A phenylalanine on a β-strand, with leucines and glutamates nearby, lay at the centre of the binding site on the target, a fibronectin type-III domain-containing protein from Alistipes. The binder was a helical minibinder of 67 residues. All structures and changes in binding came from computation, not experiment.

Target sequence: MRRYLIYFPLLFLTVSCEIIEEDISGRAVTTIAPADDAEVPAGETLFRWRAVDRATGYELCVATEGRIVADTLLAADTLGLARSYGCRLRLEAGRYEWTVAAFNSGYETSSPALRLTVAEEPVPEEPEKSDNPESAEP

Starting binder: SRERELFISILKRFLESSEDKRLAIKYAKPMFKPFKKYMEKNYSPQEVLRLERDFLKLLKEIRKKIQ

In silico complex, binder last:
């Protein structure tokens, strides 16, 4: 612990204003994927969005008919080097809305609600059941 | 954690019961700071992130009641 007798009171006053976080409420949360109204294959869906400067965390919320089915928190990169963030979620077939909120301890900003359709897993109408081409193709 | 949930619950009761909610919010921040430090020492970063999010959401909820 260094002894900054001259700077300690001044630094302490500035640190005491740490509850005054950067006001990010005017910043946009730009989503990357899935696109609005996208239809995605069954299985895991990658949700991606651009970093919001000065955010400490993000909340990915996925809902169907107003009922939240996923509510995932991600920490922002502490070095501030990440240009985007992503989260993989397994969702049942259906229609969803999703949002990403960027936040710090004092402020938040949110993407618009985006629509998403997760396709049903293909039933083997193409004959075979196990190990068919649909399950083998990423 | 149960401690995070309890702290938020107590803080919510304090804020909702206060006659001057703007003043109550000003006091909530100094109360939050030491509890966040406690959680940083005793809980995972993910739990601390959840605490921050819960606190922000609580303040937002209370601010709506001020109009």
């Amino acid at each position: 612990m260094r002894r900054y007798l001259i700077y300690f009171p001044l630094l302490f006053l500035t640190v005491s204003c740490e509850i005054i976080e950067e006001d990010i409420s005017g910043r946009a949360v730009t989503t990357i994927a899935p696109a609005d109204d996208a239809e995605v294959p069954a299985g895991e869906t990658l949700f991606r969005w651009r970093a919001v400067d000065r955010a400490t965390g993000y909340e990915l919320c996925v809902a169907t008919e107003g009922r939240i089915v996923a509510d995932t928190l991600l920490a922002a990169d502490t070095l501030g080097l990440a240009r985007s963030y992503g989260c993989r979620l397994r969702l049942e077939a259906g229609r969803y809305e999703w949002t990403v909120a960027a936040f710090n301890s004092g402020y938040e900003t949110s993407s618009p609600a985006l629509r998403l359709t997760v396709a049903e897993e293909p039933v083997p109408e193409e004959p075979e059941k196990s190990d068919n081409p649909e399950s083998a193709e990423p | 954690s149960r401690e995070r949930e309890l702290f938020i619950s107590i803080l919510k009761r304090f804020l909702e019961s206060s006659e001057d909610k703007r003043l109550a919010i000003k006091y909530a921040k100094p109360m939050f700071k030491p509890f966040k430090k406690y959680m940083e020492k005793n809980y995972s970063p993910q739990e601390v992130l959840r605490l921050e999010r819960d606190f922000l959401k609580l303040l937002k909820e209370i601010r709506k009641k001020i109009q």

The starting binder engaged the target through helix 3. Its Leu49, Arg53 and Leu56 surrounded target Phe103, while Arg53, Lys57 and Lys60 paired with an acidic patch formed by target Glu59 and Glu108. Each variant was made from, and compared with, the best design so far, termed the parent.

## Variant 1

With phenylalanine in place of Glu52 and arginine in place of Leu56, predicted binding came out weaker than for the parent. Glu52 had hydrogen-bonded to target Thr56, and Leu56 had rested against target Phe103, Gly106, Tyr107 and Glu108. The variant could not be placed reliably. Losing the hydrogen bond or putting a charge against aromatic rings could each have been responsible.

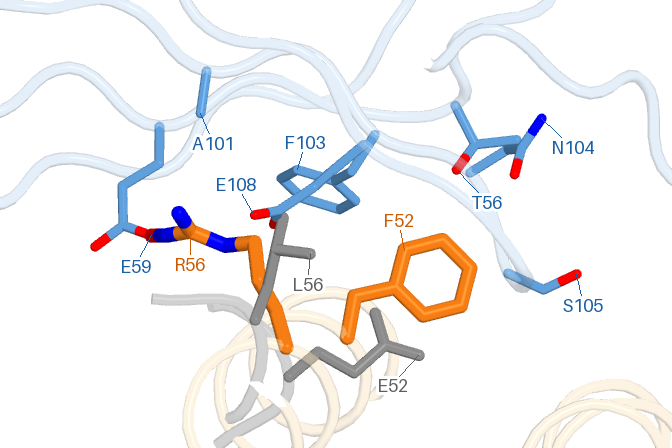
Phenylalanine in place of Glu52 and arginine in place of Leu56, with old side chains gray, new ones orange, and target residues, including Thr56 and Phe103, blue. The close-ups each come from a single predicted structure, whose polar contacts are dashed; the text goes by what most predictions agree on, which may be fewer bonds.

## Variant 2

Introduced together, lysine in place of Arg50 and glutamate in place of Arg53 compromised the computed affinity. Both arginines had leaned on target Leu73, and Arg53 had also touched Phe103 and formed salt bridges with Glu59 and Glu108. No dependable complex emerged, but a glutamate facing those carboxylates would probably be repelled.

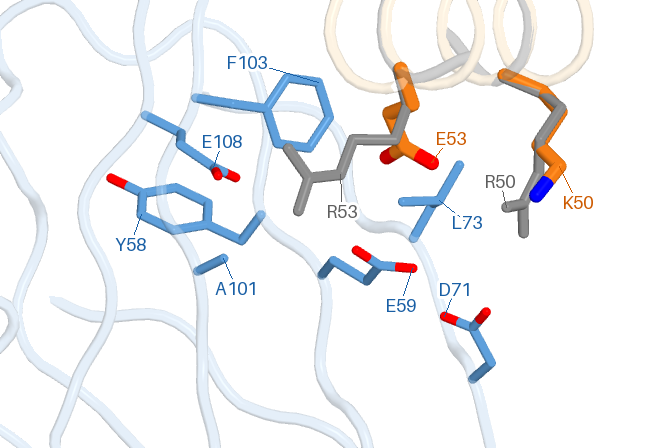
Lysine in place of Arg50 and glutamate in place of Arg53, overlaid on the parent's pose near target Glu59, Leu73 and Glu108.

## Variant 3

Histidine in place of Arg50, with isoleucine in place of Phe55, was modelled as a probably worse binder. In the parent, Arg50 lay against target Leu73 and Phe55 only grazed target Ser105. The variant's position was uncertain, and these modest contacts did not clearly explain the loss.

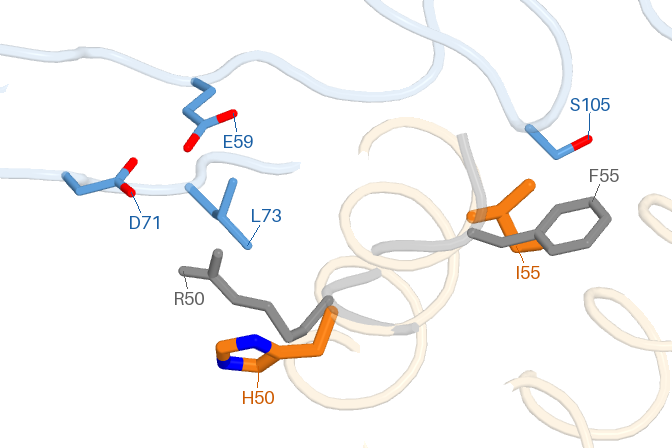
Histidine in place of Arg50 and isoleucine in place of Phe55, with target Glu59, Asp71, Leu73 and Ser105.

## Variant 4

Modelling tyrosine in place of Leu49 and aspartate in place of Arg50 suggested poorer binding. Leu49 had occupied a hydrophobic patch formed by target Leu73, Leu74, Ala75 and Phe103, with Arg50 alongside on Leu73. No convincing arrangement was found. Tyrosine may have fitted the patch badly, or aspartate may have been unwelcome near the target's acidic side chains.

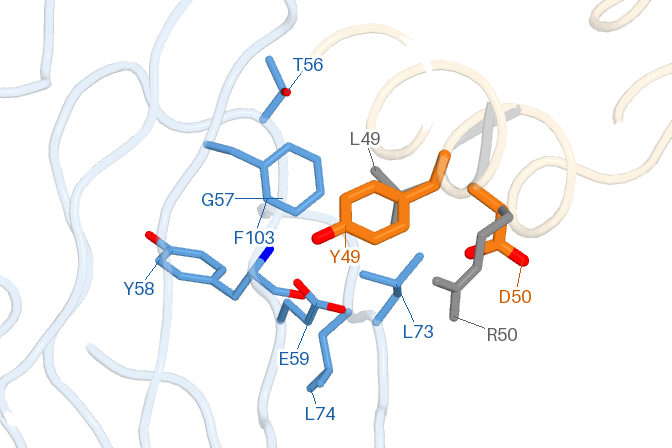
Tyrosine in place of Leu49 and aspartate in place of Arg50, superposed on the parent's pose beside target Leu73, Leu74 and Phe103.

## Variant 5

Leucine in place of Glu52 and methionine in place of Arg53 were predicted to render the binder less potent at binding the target. The new contacts could not be established, but neither nonpolar side chain could reproduce the hydrogen bond from Glu52 to target Thr56 or the salt bridges from Arg53 to target Glu59 and Glu108.

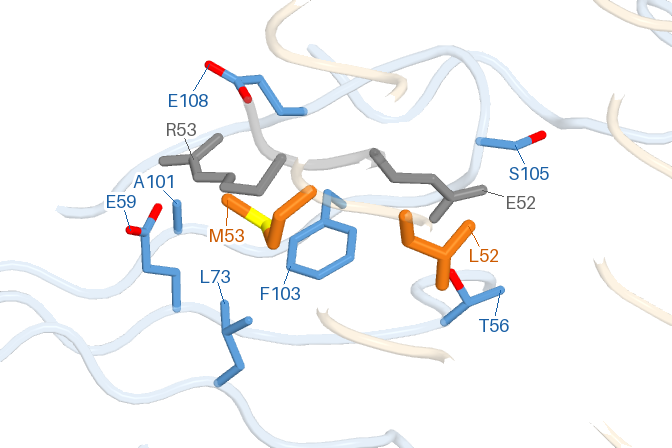
Leucine in place of Glu52 and methionine in place of Arg53, with target Thr56, Glu59, Phe103 and Glu108.

## Variant 6

When glutamate was put in place of Lys29 and tyrosine in place of Gln46, predicted binding stayed about level. Position 29, in helix 2, lost a faint contact with target Ile19. Tyr46 packed against target Leu73, whose backbone Gln46 had hydrogen-bonded, and binder Arg50 gained a salt bridge and a backbone hydrogen bond with target Asp71. Gains and losses may have cancelled, and the parent was retained.

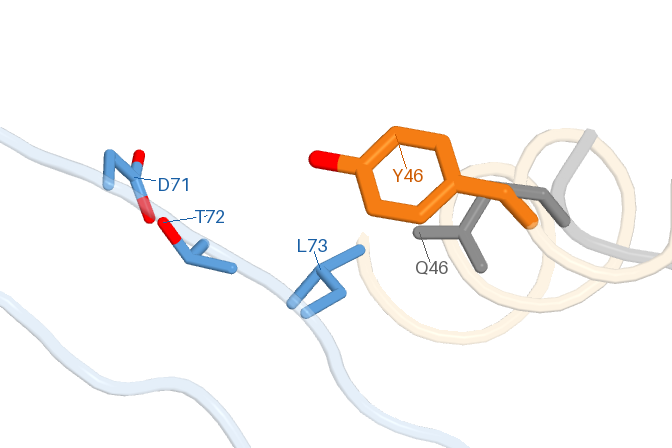
Tyrosine in place of Gln46, beside target Asp71, Thr72 and Leu73.

## Variant 7

With valine in place of Leu49 and leucine in place of Phe55, computed binding came out about equal to the parent's. Val49 kept target Leu74, Ala75 and Phe103 but lost Leu73, and position 55 no longer brushed target Ser105. The binder shifted, bringing its Pro30 onto target Val15. A smaller aliphatic residue thus seemed acceptable at position 49, though neither mutation was kept.

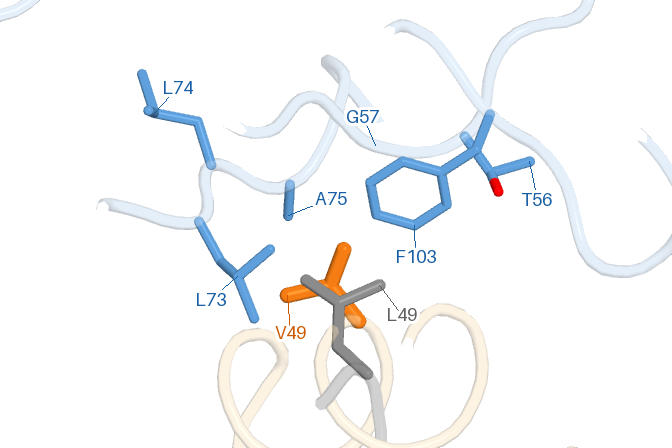
Valine in place of Leu49, with target Leu73, Leu74, Ala75 and Phe103.

## Variant 8

Introducing aspartate in place of Leu49 and tyrosine in place of Arg50 lowered the predicted affinity, and no trustworthy pose was obtained. A carboxylate is costly to bury and would be a poor match for the target leucines and Phe103 that Leu49 had covered. Removing Arg50 from target Leu73 could also have contributed.

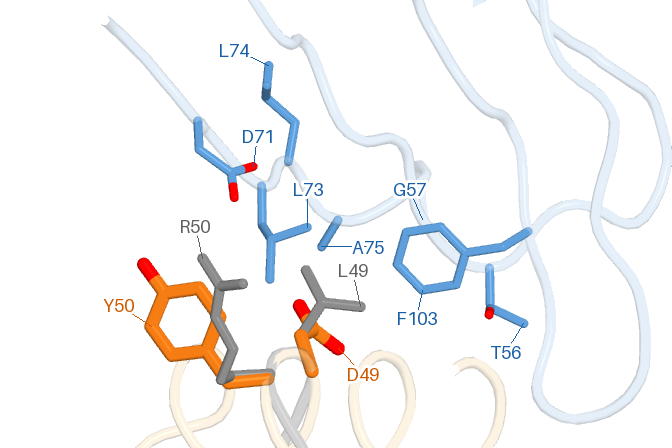
Aspartate in place of Leu49 and tyrosine in place of Arg50, overlaid on the parent's pose near target Asp71, Leu73 and Phe103.

## Variant 9

Phenylalanine in place of Arg50, with serine in place of Glu52, probably made a worse binder, according to the prediction. Its placement was unresolved. Serine may have been too short to reach target Thr56 as Glu52 had, and phenylalanine, although able in principle to pack on target Leu73, lacked arginine's charge.

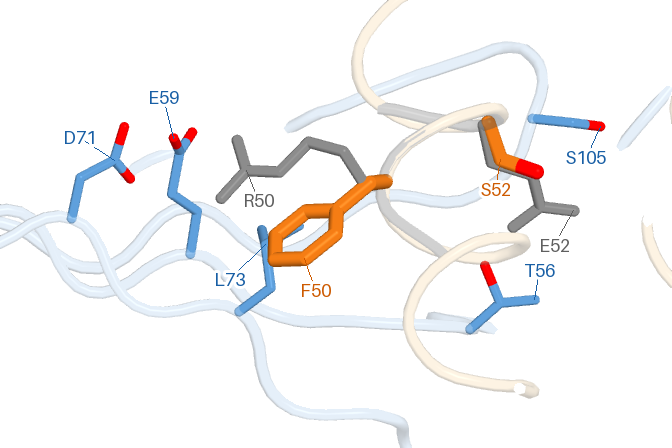
Phenylalanine in place of Arg50 and serine in place of Glu52, superposed on the parent's pose near target Thr56, Asp71 and Leu73.

## Variant 10

Modelling asparagine in place of Arg13 and glutamine in place of Lys29 suggested essentially unchanged binding. Position 13, in helix 1, made no lasting target contact in either form. Lys29 had grazed target Ile19, and Gln29 also skimmed Glu21, Ser105 and Gly106. In a shifted pose, binder Glu52 gained packing on target Phe103 and Asn104 and a hydrogen bond to the Ser105 backbone. These additions brought no evident benefit, and the parent stood.

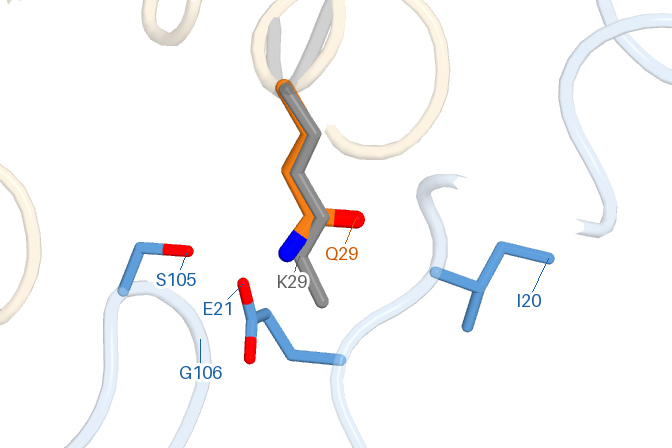
Glutamine in place of Lys29 near target Glu21, Ser105 and Gly106, with the parent laid onto the new pose.

## Variant 11

Tryptophan in place of Leu56 and proline in place of Lys57 were expected to leave the binder less able to bind the target. No reliable complex was obtained. Tryptophan may have been too bulky for the space Leu56 had filled against target Phe103 and Tyr107. Proline removed the salt bridge to target Glu59 and may also have distorted helix 3.

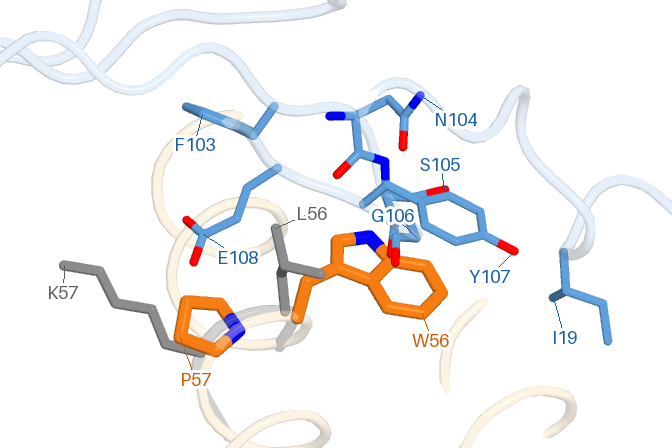
Tryptophan in place of Leu56 and proline in place of Lys57, overlaid on the parent's pose beside target Phe103, Gly106 and Tyr107.

## Variant 12

When leucine was put in place of Glu52 and aspartate in place of Arg53, predicted binding went down. The binding mode was undetermined. Leucine could not hydrogen-bond to target Thr56, and, as in variant 2, a negative charge replaced the arginine that had paired with target Glu59 and Glu108.

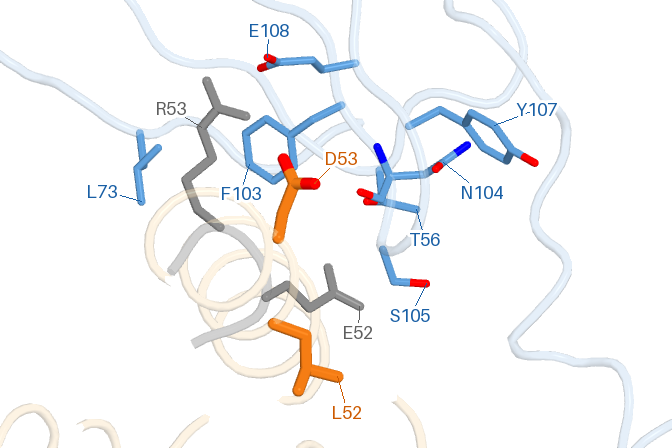
Leucine in place of Glu52 and aspartate in place of Arg53, superposed on the parent's pose near target Thr56, Phe103 and Glu108.

## Variant 13

With leucine in place of Glu52 and phenylalanine in place of Arg53, modelled binding came out weaker than for the parent, again without a credible pose. A ring might mimic arginine's packing on target Leu73 and Phe103, but not its salt bridges. Because variants 5, 12 and 13 all carried Leu52, the effects of the two positions could not be separated.

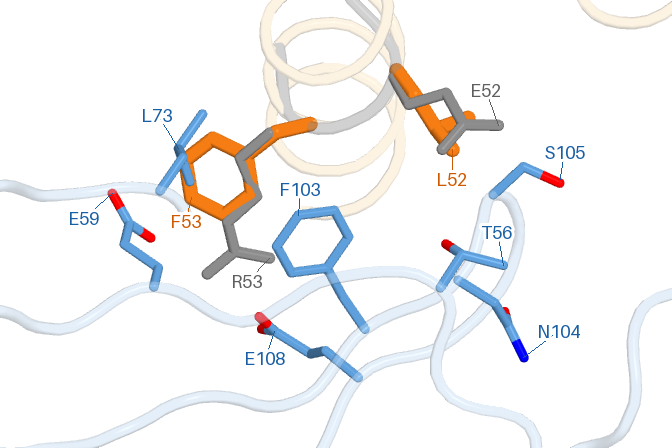
Leucine in place of Glu52 and phenylalanine in place of Arg53, overlaid on the parent's pose near target Thr56, Glu59 and Phe103.

## Variant 14

Introduced into helix 2, isoleucine in place of Lys26 and glutamine in place of Lys29 improved the predicted affinity. Position 26 had no persistent target contact before or after. Position 29 exchanged a light touch on target Ile19 for glancing contacts with Glu18, Glu21, Ser105 and Gly106. As the binder shifted, its Glu52 packed on target Phe103 and Asn104 and hydrogen-bonded to the Ser105 backbone, while its Arg53 left target Leu73.

Variant 10 had shown Gln29 and the same Glu52 gains without improving, so the contacts did not account for the difference. This variant became the parent.

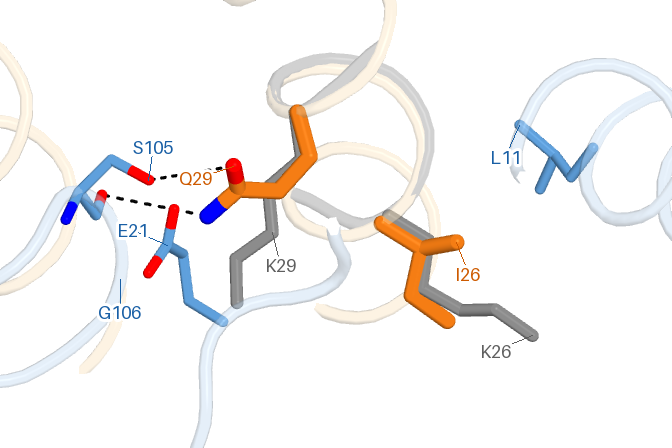
Isoleucine in place of Lys26 and glutamine in place of Lys29, with target Leu11, Glu21, Ser105 and Gly106, and the previous parent laid onto the new pose.

## Variant 15

Aspartate in place of Glu19, with valine in place of Leu56, was predicted to make a far better binder. Binder position 19, in a loop, had no stable target contact in either form. Val56 kept the packing on target Phe103, Gly106 and Tyr107 but gave up Glu108. Binder Arg50 gained a salt bridge with target Glu59, Glu52 gained a hydrogen bond to target Ser105, and Arg53 returned to target Leu73.

The shorter side chain may have let helix 3 settle more favorably, although valine was not tested apart from Asp19. Both mutations were carried forward.

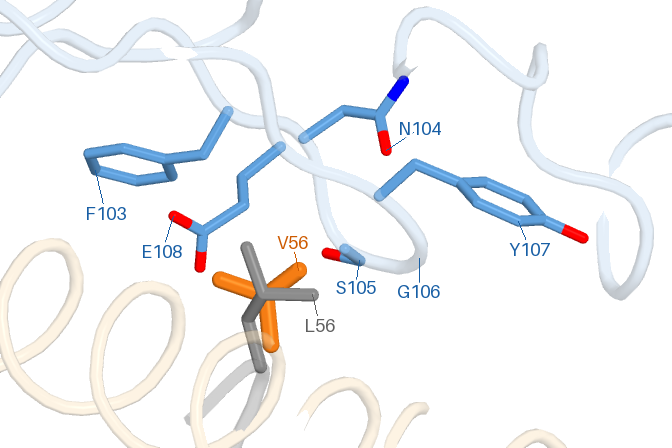
Valine in place of Leu56, with target Phe103, Gly106, Tyr107 and Glu108.

## Variant 16

Modelling tyrosine in place of Phe32 and alanine in place of Val48 suggested little change in binding. Either ring at position 32 rested on target Ser105, and position 48 made no consistent contact. Binder Val56 gained packing on Ser105 while Glu52 lost a hydrogen bond to it, possibly an even trade. Neither mutation was adopted.

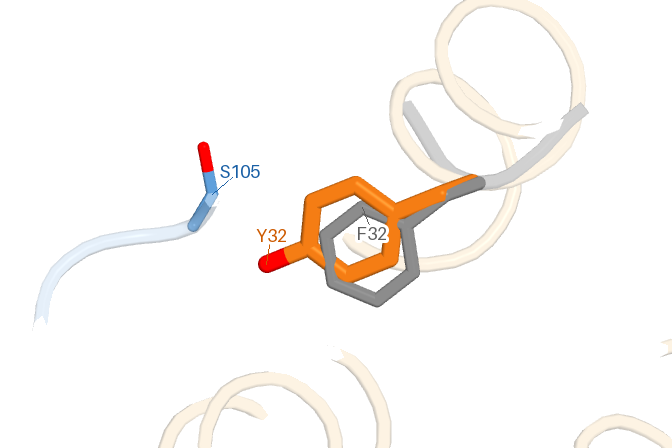
Tyrosine in place of Phe32 beside target Ser105, with the parent laid onto the new pose.

## Final design and preferences of the site

Variant 15 was the best design overall and was predicted to bind far better than the starting binder, from which it differed by Asp19, Ile26, Gln29 and Val56.

Final binder: SRERELFISILKRFLESSDDKRLAIIYAQPMFKPFKKYMEKNYSPQEVLRLERDFVKLLKEIRKKIQ

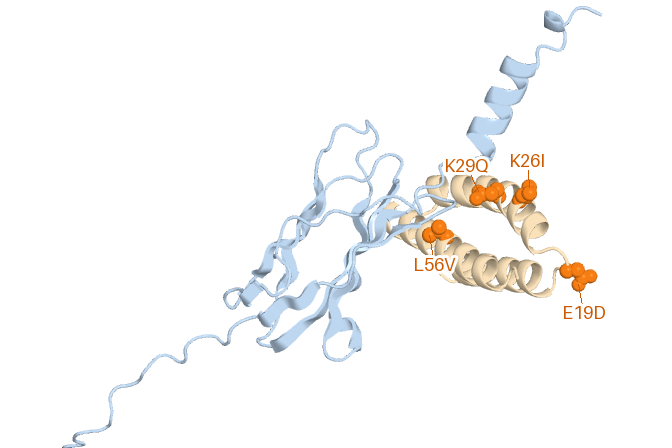
The final complex, with the target pale blue, the binder pale orange and the side chains that differ from the start as orange spheres.

The predictions favored a helix that set compact aliphatic residues against target Phe103: leucine or valine at binder position 49, and valine at 56 in the best design. Basic residues matched the surrounding acids, with Arg50 reaching target Glu59 and Asp71, Arg53 bridging Glu59 and Glu108, Lys57 pairing with Glu59, and Lys60 with Glu108. Binder Glu52 hydrogen-bonded to target Thr56 and Ser105. At the edges, Gln46 and Arg63 bonded to the target backbone, while Phe32, Phe55 and Leu59 covered the target loop at Ser105 and Gly106.

The predictions disfavored every variant that replaced binder Arg50, Glu52 or Arg53, put a charged or large aromatic residue at 49 or 56, or placed proline at 57, although each mutation was tested only in a pair. They favored keeping the charged and hydrogen-bonding residues of this face intact around small hydrophobic side chains, with more freedom at the periphery and in helix 2.